# Shaping a minibinder against chorismate mutase

An aspartate perched on a loop, just ahead of a stretch rich in lysine and arginine, stands out at this site on Lactobacillus chorismate mutase. Nearby, a helix exposes a hydrophobic stripe.

Target sequence: MKTRELAALRGQIDEADRELVAALVKRYDIVRQVGTIKQAQGIAVYDPKREGQVLDKVARLAGRPEYAAAVKAVYQTIMDEAKKLEK

The starting binder has 73 residues: SESLFEILYRLARTSLDAGDFDNAVKYSKQLVELFSKTKDPDERKKLQVAAVILYDYEDDPDYDLAEKILKSQ

Here is the predicted structure of the unmutated complex.
Amino acid sequence: MKTRELAALRGQIDEADRELVAALVKRYDIVRQVGTIKQAQGIAVYDPKREGQVLDKVARLAGRPEYAAAVKAVYQTIMDEAKKLEK
Amino acid sequence: SESLFEILYRLARTSLDAGDFDNAVKYSKQLVELFSKTKDPDERKKLQVAAVILYDYEDDPDYDLAEKILKSQ
Repeated sequence: MKTRELAALRGQIDEADRELVAALVKRYDIVRQVGTIKQAQGIAVYDPKREGQVLDKVARLAGRPEYAAAVKAVYQTIMDEAKKLEK
Repeated sequence: SESLFEILYRLARTSLDAGDFDNAVKYSKQLVELFSKTKDPDERKKLQVAAVILYDYEDDPDYDLAEKILKSQ
């Protein structure tokens, strides 16, 4: 029973990973398109006020105080890499 | 005489350039709501700017709507 339970949990983690990666790819695709438009239209690429708003929002979306700091830390990295894609 | 589209676009862009993000979002929402189905290429290009403003500054952005507008070019 424990071996089957661990295999089921591994399967659930694998499915969660697929969902995370798919959402991340979609997010980066949108960021790239936005960056192209900003460059063409002379709009500033970086806005530190928006970064803070995103971090606050994702902490609330987690809905779990024990995960909020971890989610914010991950989203900081997600946004740092997104800036590289915007150029 | 300036069209409603042009007036709303100028208000959105002027607000954005001045750092008045609340008004930039307000006018960008009106543009998208009123003109999302336009066939005018110039208006379609400017709706992409409105989508960018909404993506960056709206408190709860509709990412599906933003993606649709960005792809319509």

All structures and binding effects here come from computation, not measurement. That aspartate is target Asp47, and the stripe runs through target Ile30, Val34 and Ile37. Mutations always belong to the binder, and each mutant is built from and compared with the incumbent, the best design so far.

## The hydrophobic stripe and its flanks

We begin with p.Arg13Lys/p.Asp42Ala/p.Val49Ile/p.Tyr55Leu. Binder Arg13 hydrogen-bonds to the backbone of target Gln41, Val49 rests against that glutamine, Tyr55 covers target Ile30 and Val34, and Asp42 has no steady partner. The mutant is a poorer predicted binder. It has no reliable pose, so contacts cannot identify the cause.

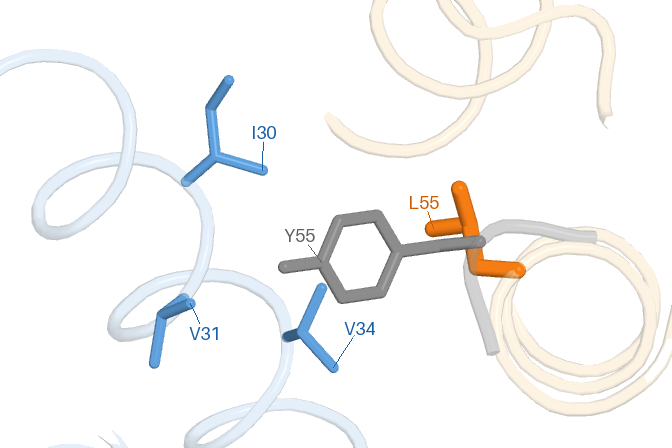
The p.Tyr55Leu site beside target Ile30, Val31 and Val34, with the old side chain gray, the new one orange and target residues blue. Only one of the repeated predictions is pictured each time, with dashes for its possible hydrogen bonds; the text goes by what most predictions agree on, which may be fewer bonds.

In p.Phe21Tyr/p.Tyr55Phe, one ring without a steady contact gains a hydroxyl, while the ring over the stripe loses one. Predicted binding is stronger, making this the incumbent. Binder Tyr21 hydrogen-bonds to target Asp47, and Phe55 adds target Val31 to its contacts. Each ring plausibly suits its surroundings better, though their contributions cannot be separated. Elsewhere, binder Tyr57 reaches target Arg50, while Asp60 loses its salt bridge to target Lys57.

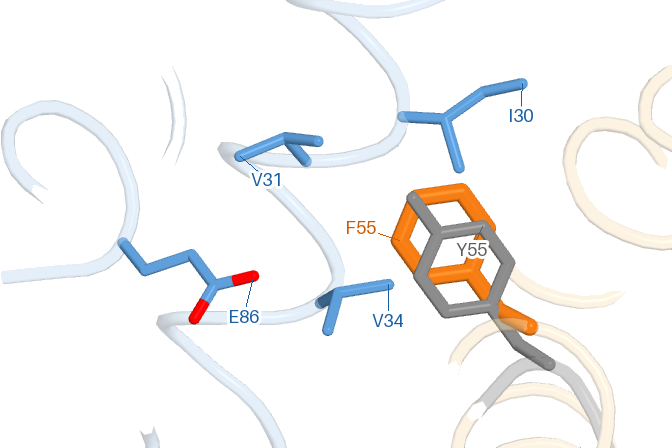
Position 55 in p.Tyr55Phe, with target Ile30, Val31, Val34 and Glu86.

Next comes p.Tyr9Glu/p.Val52Ile/p.Asp64Glu/p.Lys71Ser. On the target, Tyr9 grazes Gln41, Val52 nestles among Val34, Ile37 and Lys38, Asp64 pairs with Lys26, and Lys71 touches Gln33. The set is predicted to weaken binding. No dependable pose emerges, leaving crowding at position 52 only a possibility.

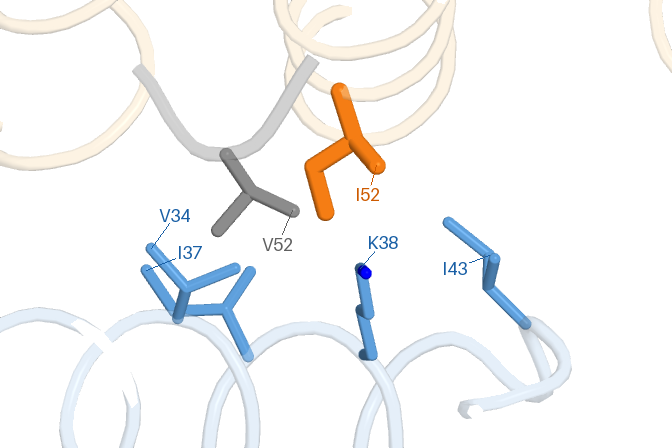
The p.Val52Ile site among target Val34, Ile37, Lys38 and Ile43.

Of the residues replaced in p.Phe35Leu/p.Gln48Lys/p.Ala66Ile, only Gln48 has a steady contact, with target Ile37. This is a better predicted binder and takes over. Binder Lys48 keeps that contact, Ile66 brushes target Ile30, and Glu67 forms a salt bridge with target Lys26. Extra nonpolar surface near the stripe may help, but no mutation is isolated.

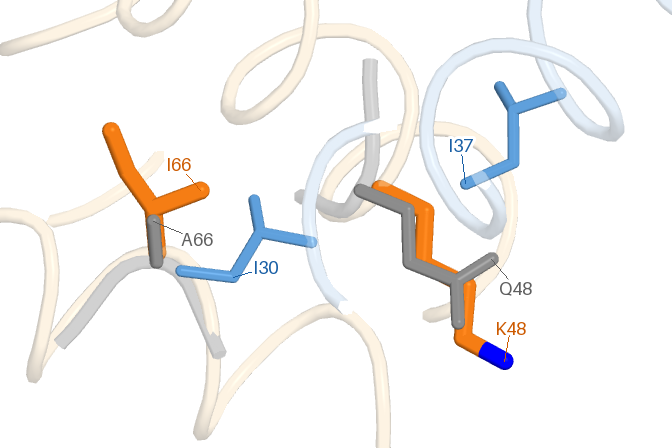
Mutations p.Gln48Lys and p.Ala66Ile, with target Ile30 and Ile37.

## Around the target loop

With p.Phe5Ala/p.Arg13Trp/p.Glu58Asp/p.Lys68Ala, Arg13's bond to the target Gln41 backbone is in play. Binder Glu58 skims target Arg50, while Phe5 and Lys68 lack steady partners. The combination is predicted to strengthen binding and is carried forward. Trp13 lies against target Ile43, and binder Tyr21 now also meets target Lys49 and Arg50. An indole covering an exposed isoleucine could account for part of the gain.

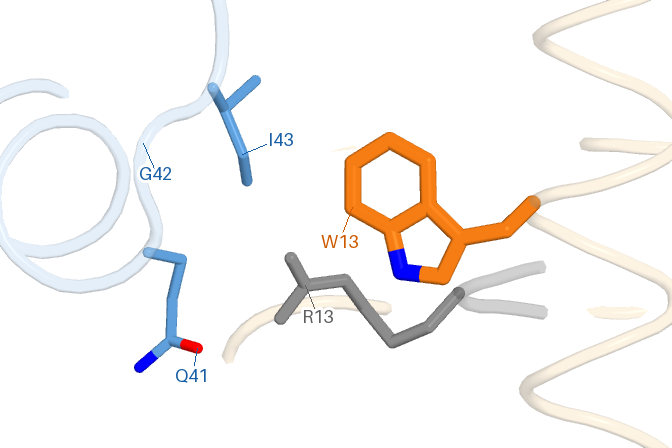
The p.Arg13Trp site beside target Gln41, Gly42 and Ile43.

In p.Leu4Arg/p.Lys45Ile/p.Lys46Met, only Lys45 starts with a steady contact, against target Gln41. Predicted binding is stronger, and the mutant becomes the incumbent. Ile45 only grazes that glutamine, but binder Val49 gains target Ile43. Shedding lysines near a positively charged site may help, although the contacts explain little.

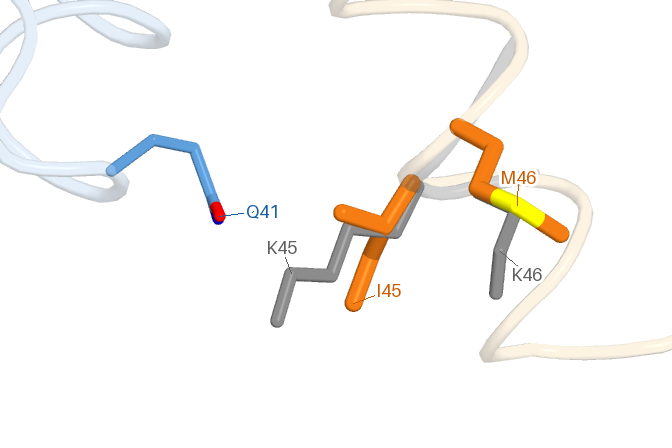
Mutations p.Lys45Ile and p.Lys46Met, with target Gln41.

## The charged edges

The mutant p.Tyr21Phe/p.Asp56Tyr/p.Asp58Glu/p.Glu67Pro alters Tyr21's bond to target Asp47, Asp56's salt bridge to target Lys38, Asp58's backbone bond to target Arg50, and Glu67's bridge to target Lys26. It is a much poorer predicted binder. Tyr56 hydrogen-bonds to target Lys38 and Glu86, but both salt bridges vanish, and binder positions 21 and 57 stop hydrogen-bonding to target Asp47. The polar network probably suffers, and proline may also distort helix 4.

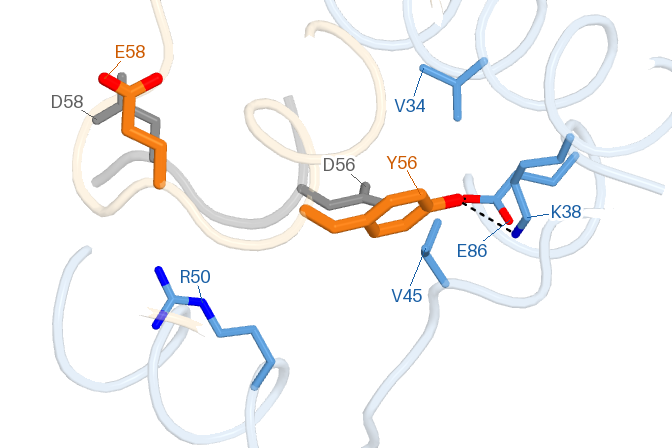
Mutations p.Asp56Tyr and p.Asp58Glu, with target Val34, Lys38, Val45, Arg50 and Glu86.

In p.Glu67Ala/p.Gln73Asn, the glutamate pairs with target Lys26 and touches target Ile30, while the terminal glutamine has no steady partner. Predicted binding is essentially unchanged, so the incumbent stays. Ala67 retains only the Ile30 contact. The bridge seems dispensable, perhaps because binder Asp64 also pairs with that lysine.

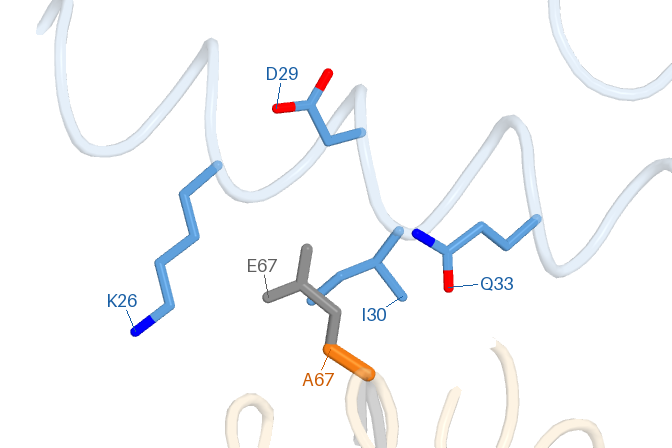
The p.Glu67Ala site facing target Lys26, Asp29, Ile30 and Gln33.

The same Glu67 contacts are at issue in p.Thr14Lys/p.Pro61Ala/p.Glu67Ala, while Thr14 and Pro61 make no steady ones. Here predicted binding is far weaker. Neither Lys14 nor Ala61 engages the target, yet binder Tyr21 loses target Lys49, Arg50 and Gln53. Since Ala67 was tolerated before, the other mutations probably disturb the binder's shape.

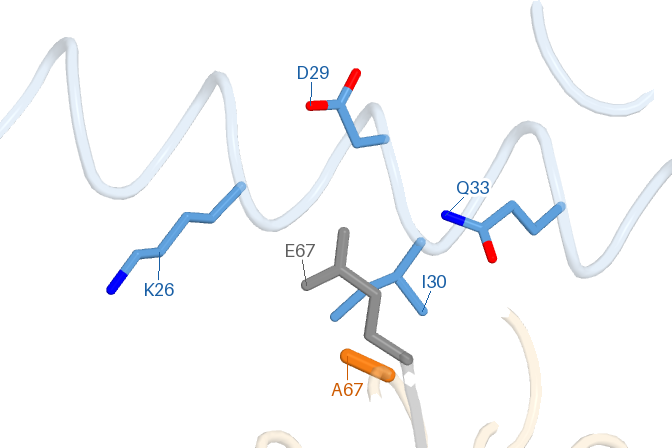
Position 67 in p.Glu67Ala, near target Lys26 and Ile30.

## The periphery

Neither binder residue replaced in p.Thr38Ser/p.Gln73Asn contacts the target steadily. The mutant is about as good a predicted binder as the incumbent, which remains. The new residues also stay clear, as might be expected for conservative changes in outlying loops.

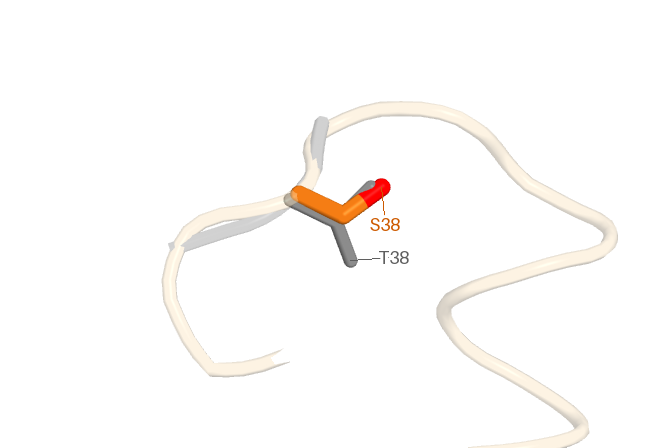
The p.Thr38Ser site, with no target residue near enough to draw.

In p.Thr38Ser/p.Leu47Tyr/p.Glu67Ala, binder Thr38 and Leu47 lack steady contacts, and Glu67 meets target Lys26 and Ile30. Predicted binding holds level, and nothing is carried forward. Tyr47 finds no partner, and binder Val49 slips off target Gln41. The Glu67 bridge again looks optional.

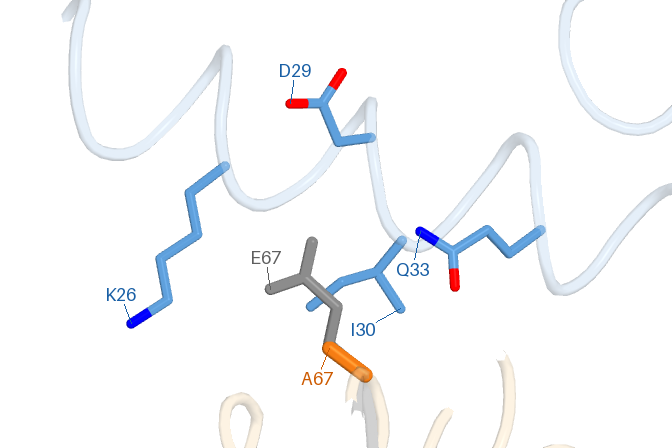
Mutation p.Glu67Ala, with target Lys26, Asp29, Ile30 and Gln33.

## Where the stripe meets the loop

The set p.Trp13Arg/p.Lys48Gln/p.Glu67Ala replaces the residues touching target Ile43, Ile37 and Lys26, respectively. It is predicted to weaken binding. Arg13 regains the target Gln41 backbone, and Gln48 still touches target Ile37. With Ala67 tolerated elsewhere, suspicion falls on the reversions, particularly the loss of the indole over Ile43.

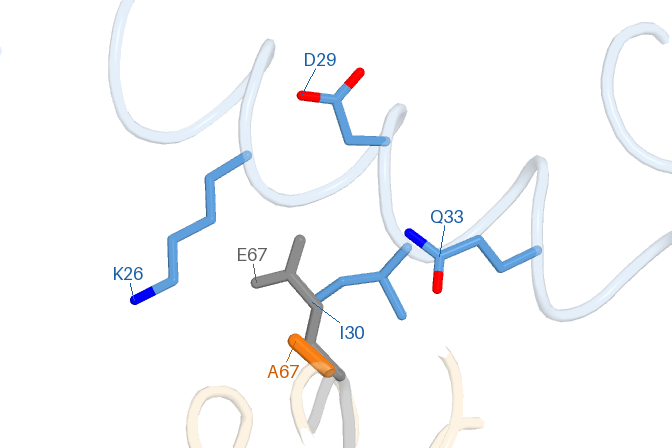
The p.Glu67Ala site beside target Lys26 and Ile30.

Consider p.Val49Ile/p.Tyr57Val/p.Asp58Tyr/p.Leu70Val. On the target, Val49 touches Gln41 and Ile43, Tyr57 engages Asp47 and Arg50, Asp58 bonds through backbone to Arg50, and Leu70 covers Gln33 and Val34. Predicted binding is much weaker. Ile49 keeps its partners and Val70 trades target Val34 for Ile37, but positions 57 and 58 release target Arg50. Hydrogen bonds to target Asp47 also disappear, including binder Tyr21's, suggesting that the tyrosines support each other.

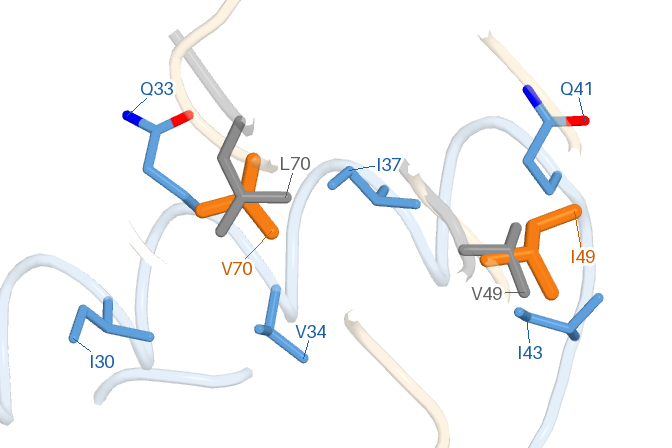
Mutations p.Leu70Val and p.Val49Ile, with target Ile30, Gln33, Val34, Ile37, Gln41 and Ile43.

In p.Trp13Arg/p.Tyr21Phe/p.Leu47Ala/p.Lys48Gln, Trp13 and Lys48 start on target Ile43 and Ile37, Tyr21 bonds to target Asp47, and binder Leu47 has no steady partner. A far poorer predicted binder results. Phe21 touches Asp47 without a hydrogen bond and loses target Lys49, Arg50 and Gln53. The drop exceeds that of the earlier mutant with Arg13 and Gln48, implicating the missing hydroxyl, though Ala47 may contribute.

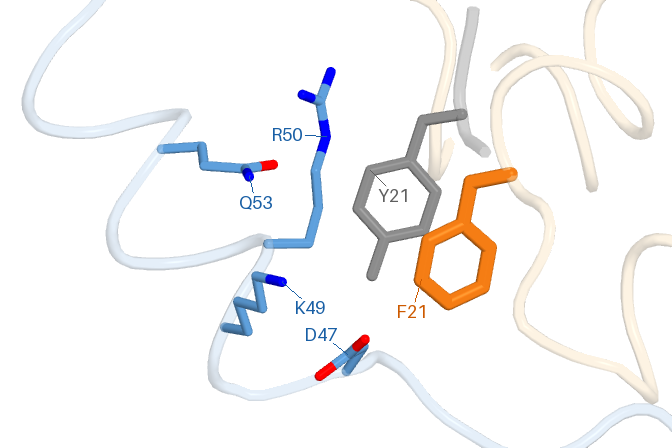
The p.Tyr21Phe site beside target Asp47, Lys49, Arg50 and Gln53.

The mutant p.Val49Pro/p.Tyr57Phe/p.Asp58Glu changes the valine against target Gln41 and Ile43, the tyrosine bonded to target Asp47, and the aspartate beside target Arg50. It is predicted to weaken binding sharply. The pose is uncertain, but chemically, proline could disrupt helix 3 and phenylalanine cannot donate the tyrosine's hydrogen bond.

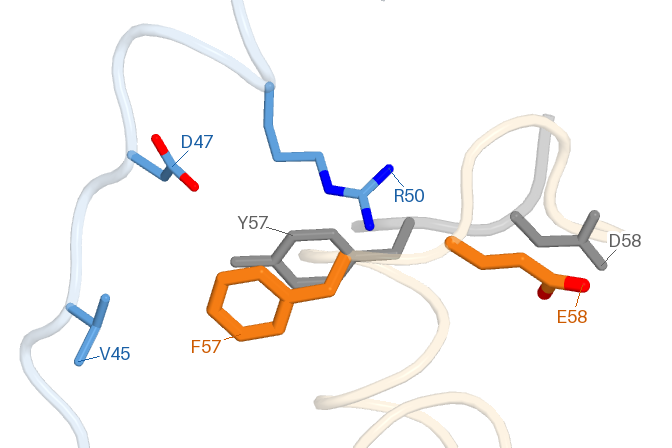
Mutations p.Tyr57Phe and p.Asp58Glu, with target Val45, Asp47 and Arg50.

## Helix 3 and its neighbors

In p.Tyr21Trp/p.Asp56Trp/p.Asp59Ala, the original residues bond to target Asp47, Lys38 and Arg50, respectively, the latter two through salt bridges. Predicted binding is far weaker. Without a trustworthy pose, we can only suspect lost charge pairing and excess bulk.

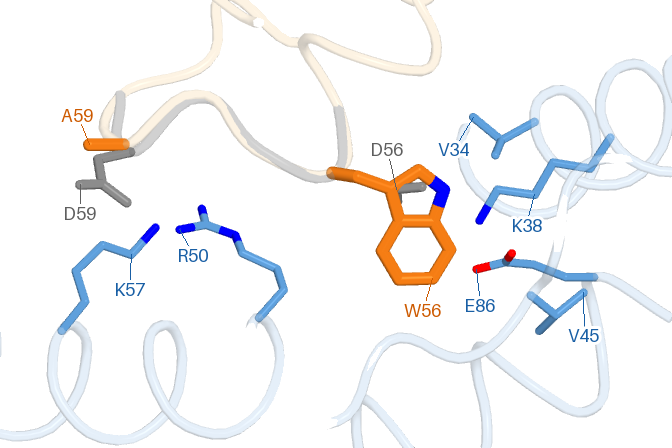
Mutations p.Asp56Trp and p.Asp59Ala, overlaid on the incumbent's pose, with target Lys38, Arg50, Lys57 and Glu86.

Now take p.Val52Met/p.Asp64Asn, where Val52 sits among target Val34, Ile37 and Lys38, and Asp64 pairs with target Lys26. This is a poorer predicted binder. Met52 keeps its neighbors, while Asn64 offers only a hydrogen bond. Binder Val49 loses target Ile43 and Leu70 loses target Val34, so methionine may wedge the surfaces apart, though the lost charge could matter too.

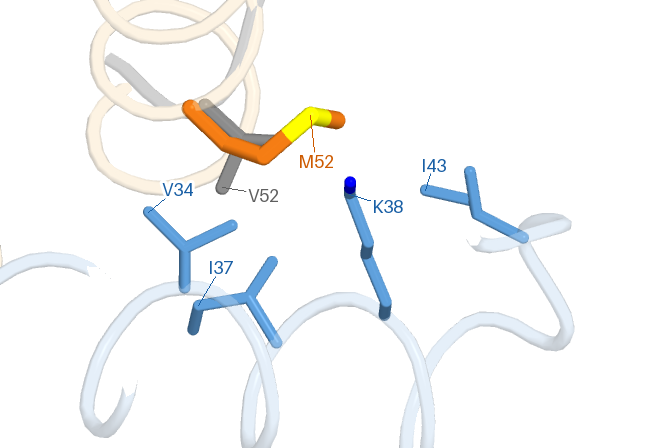
The p.Val52Met site among target Val34, Ile37, Lys38 and Ile43.

In p.Lys48Gly/p.Val52Leu/p.Tyr63Arg, all the original residues touch the target's stripe: Lys48 at Ile37, Val52 around Val34, and Tyr63 at Ile30. The set is predicted to weaken binding greatly, and no convincing pose forms. Glycine may loosen the helix, leucine may crowd the stripe, and arginine brings charge to a nonpolar patch.

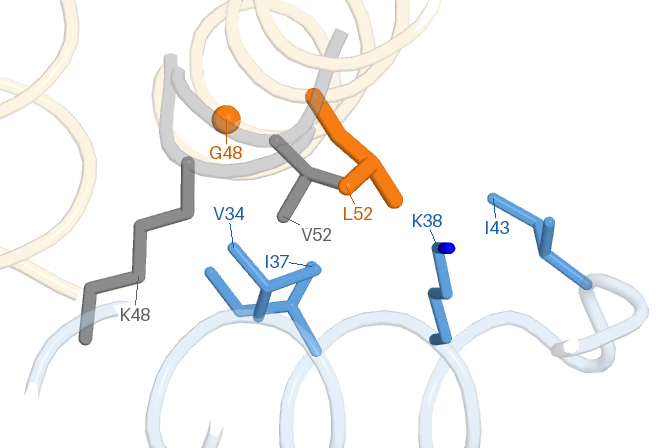
Mutations p.Val52Leu and p.Lys48Gly, with target Val34, Ile37, Lys38 and Ile43.

## What the site asks of a binder

The best design is the incumbent established by p.Leu4Arg/p.Lys45Ile/p.Lys46Met, a far better predicted binder than the start, with a confidently modelled interface.

Its sequence is: SESRAEILYRLAWTSLDAGDYDNAVKYSKQLVELLSKTKDPDERIMLKVAAVILFDYDDDPDYDLIEAILKSQ

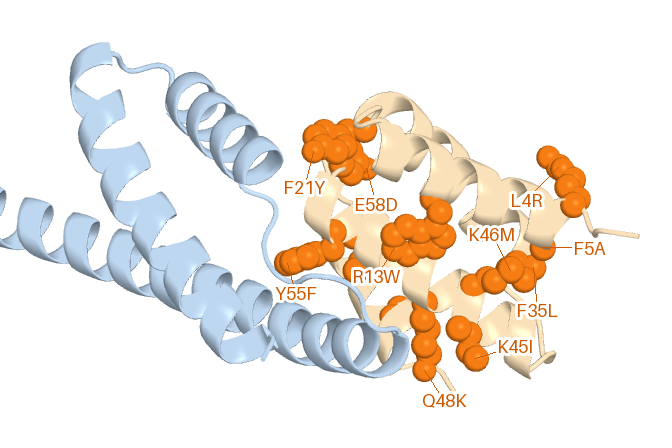
The final complex, with the target pale blue, the binder pale orange and side chains that differ from the start as orange spheres.

The predictions favor nonpolar cover for the target's stripe and Ile43, supplied by binder Trp13, Val49, Val52, Phe55, Tyr63 and Leu70. Position 52 seems to need a compact side chain, since every enlargement comes in a poorer predicted binder, though never alone.

They also favor tyrosines at binder positions 21 and 57, whose hydroxyls can bond to target Asp47. Binder aspartates 56, 59 and 64 complement target Lys38, Arg50 and Lys26, with Asp58 contributing through backbone, while Glu67's charge appears optional.

The changes to avoid, on these predictions, are removing those hydroxyls, replacing the aspartates with bulky rings and putting proline in interface helices. Even binder Thr14 and Pro61, which have no steady target contact, are best kept, since one or both may hold the contacting residues in place.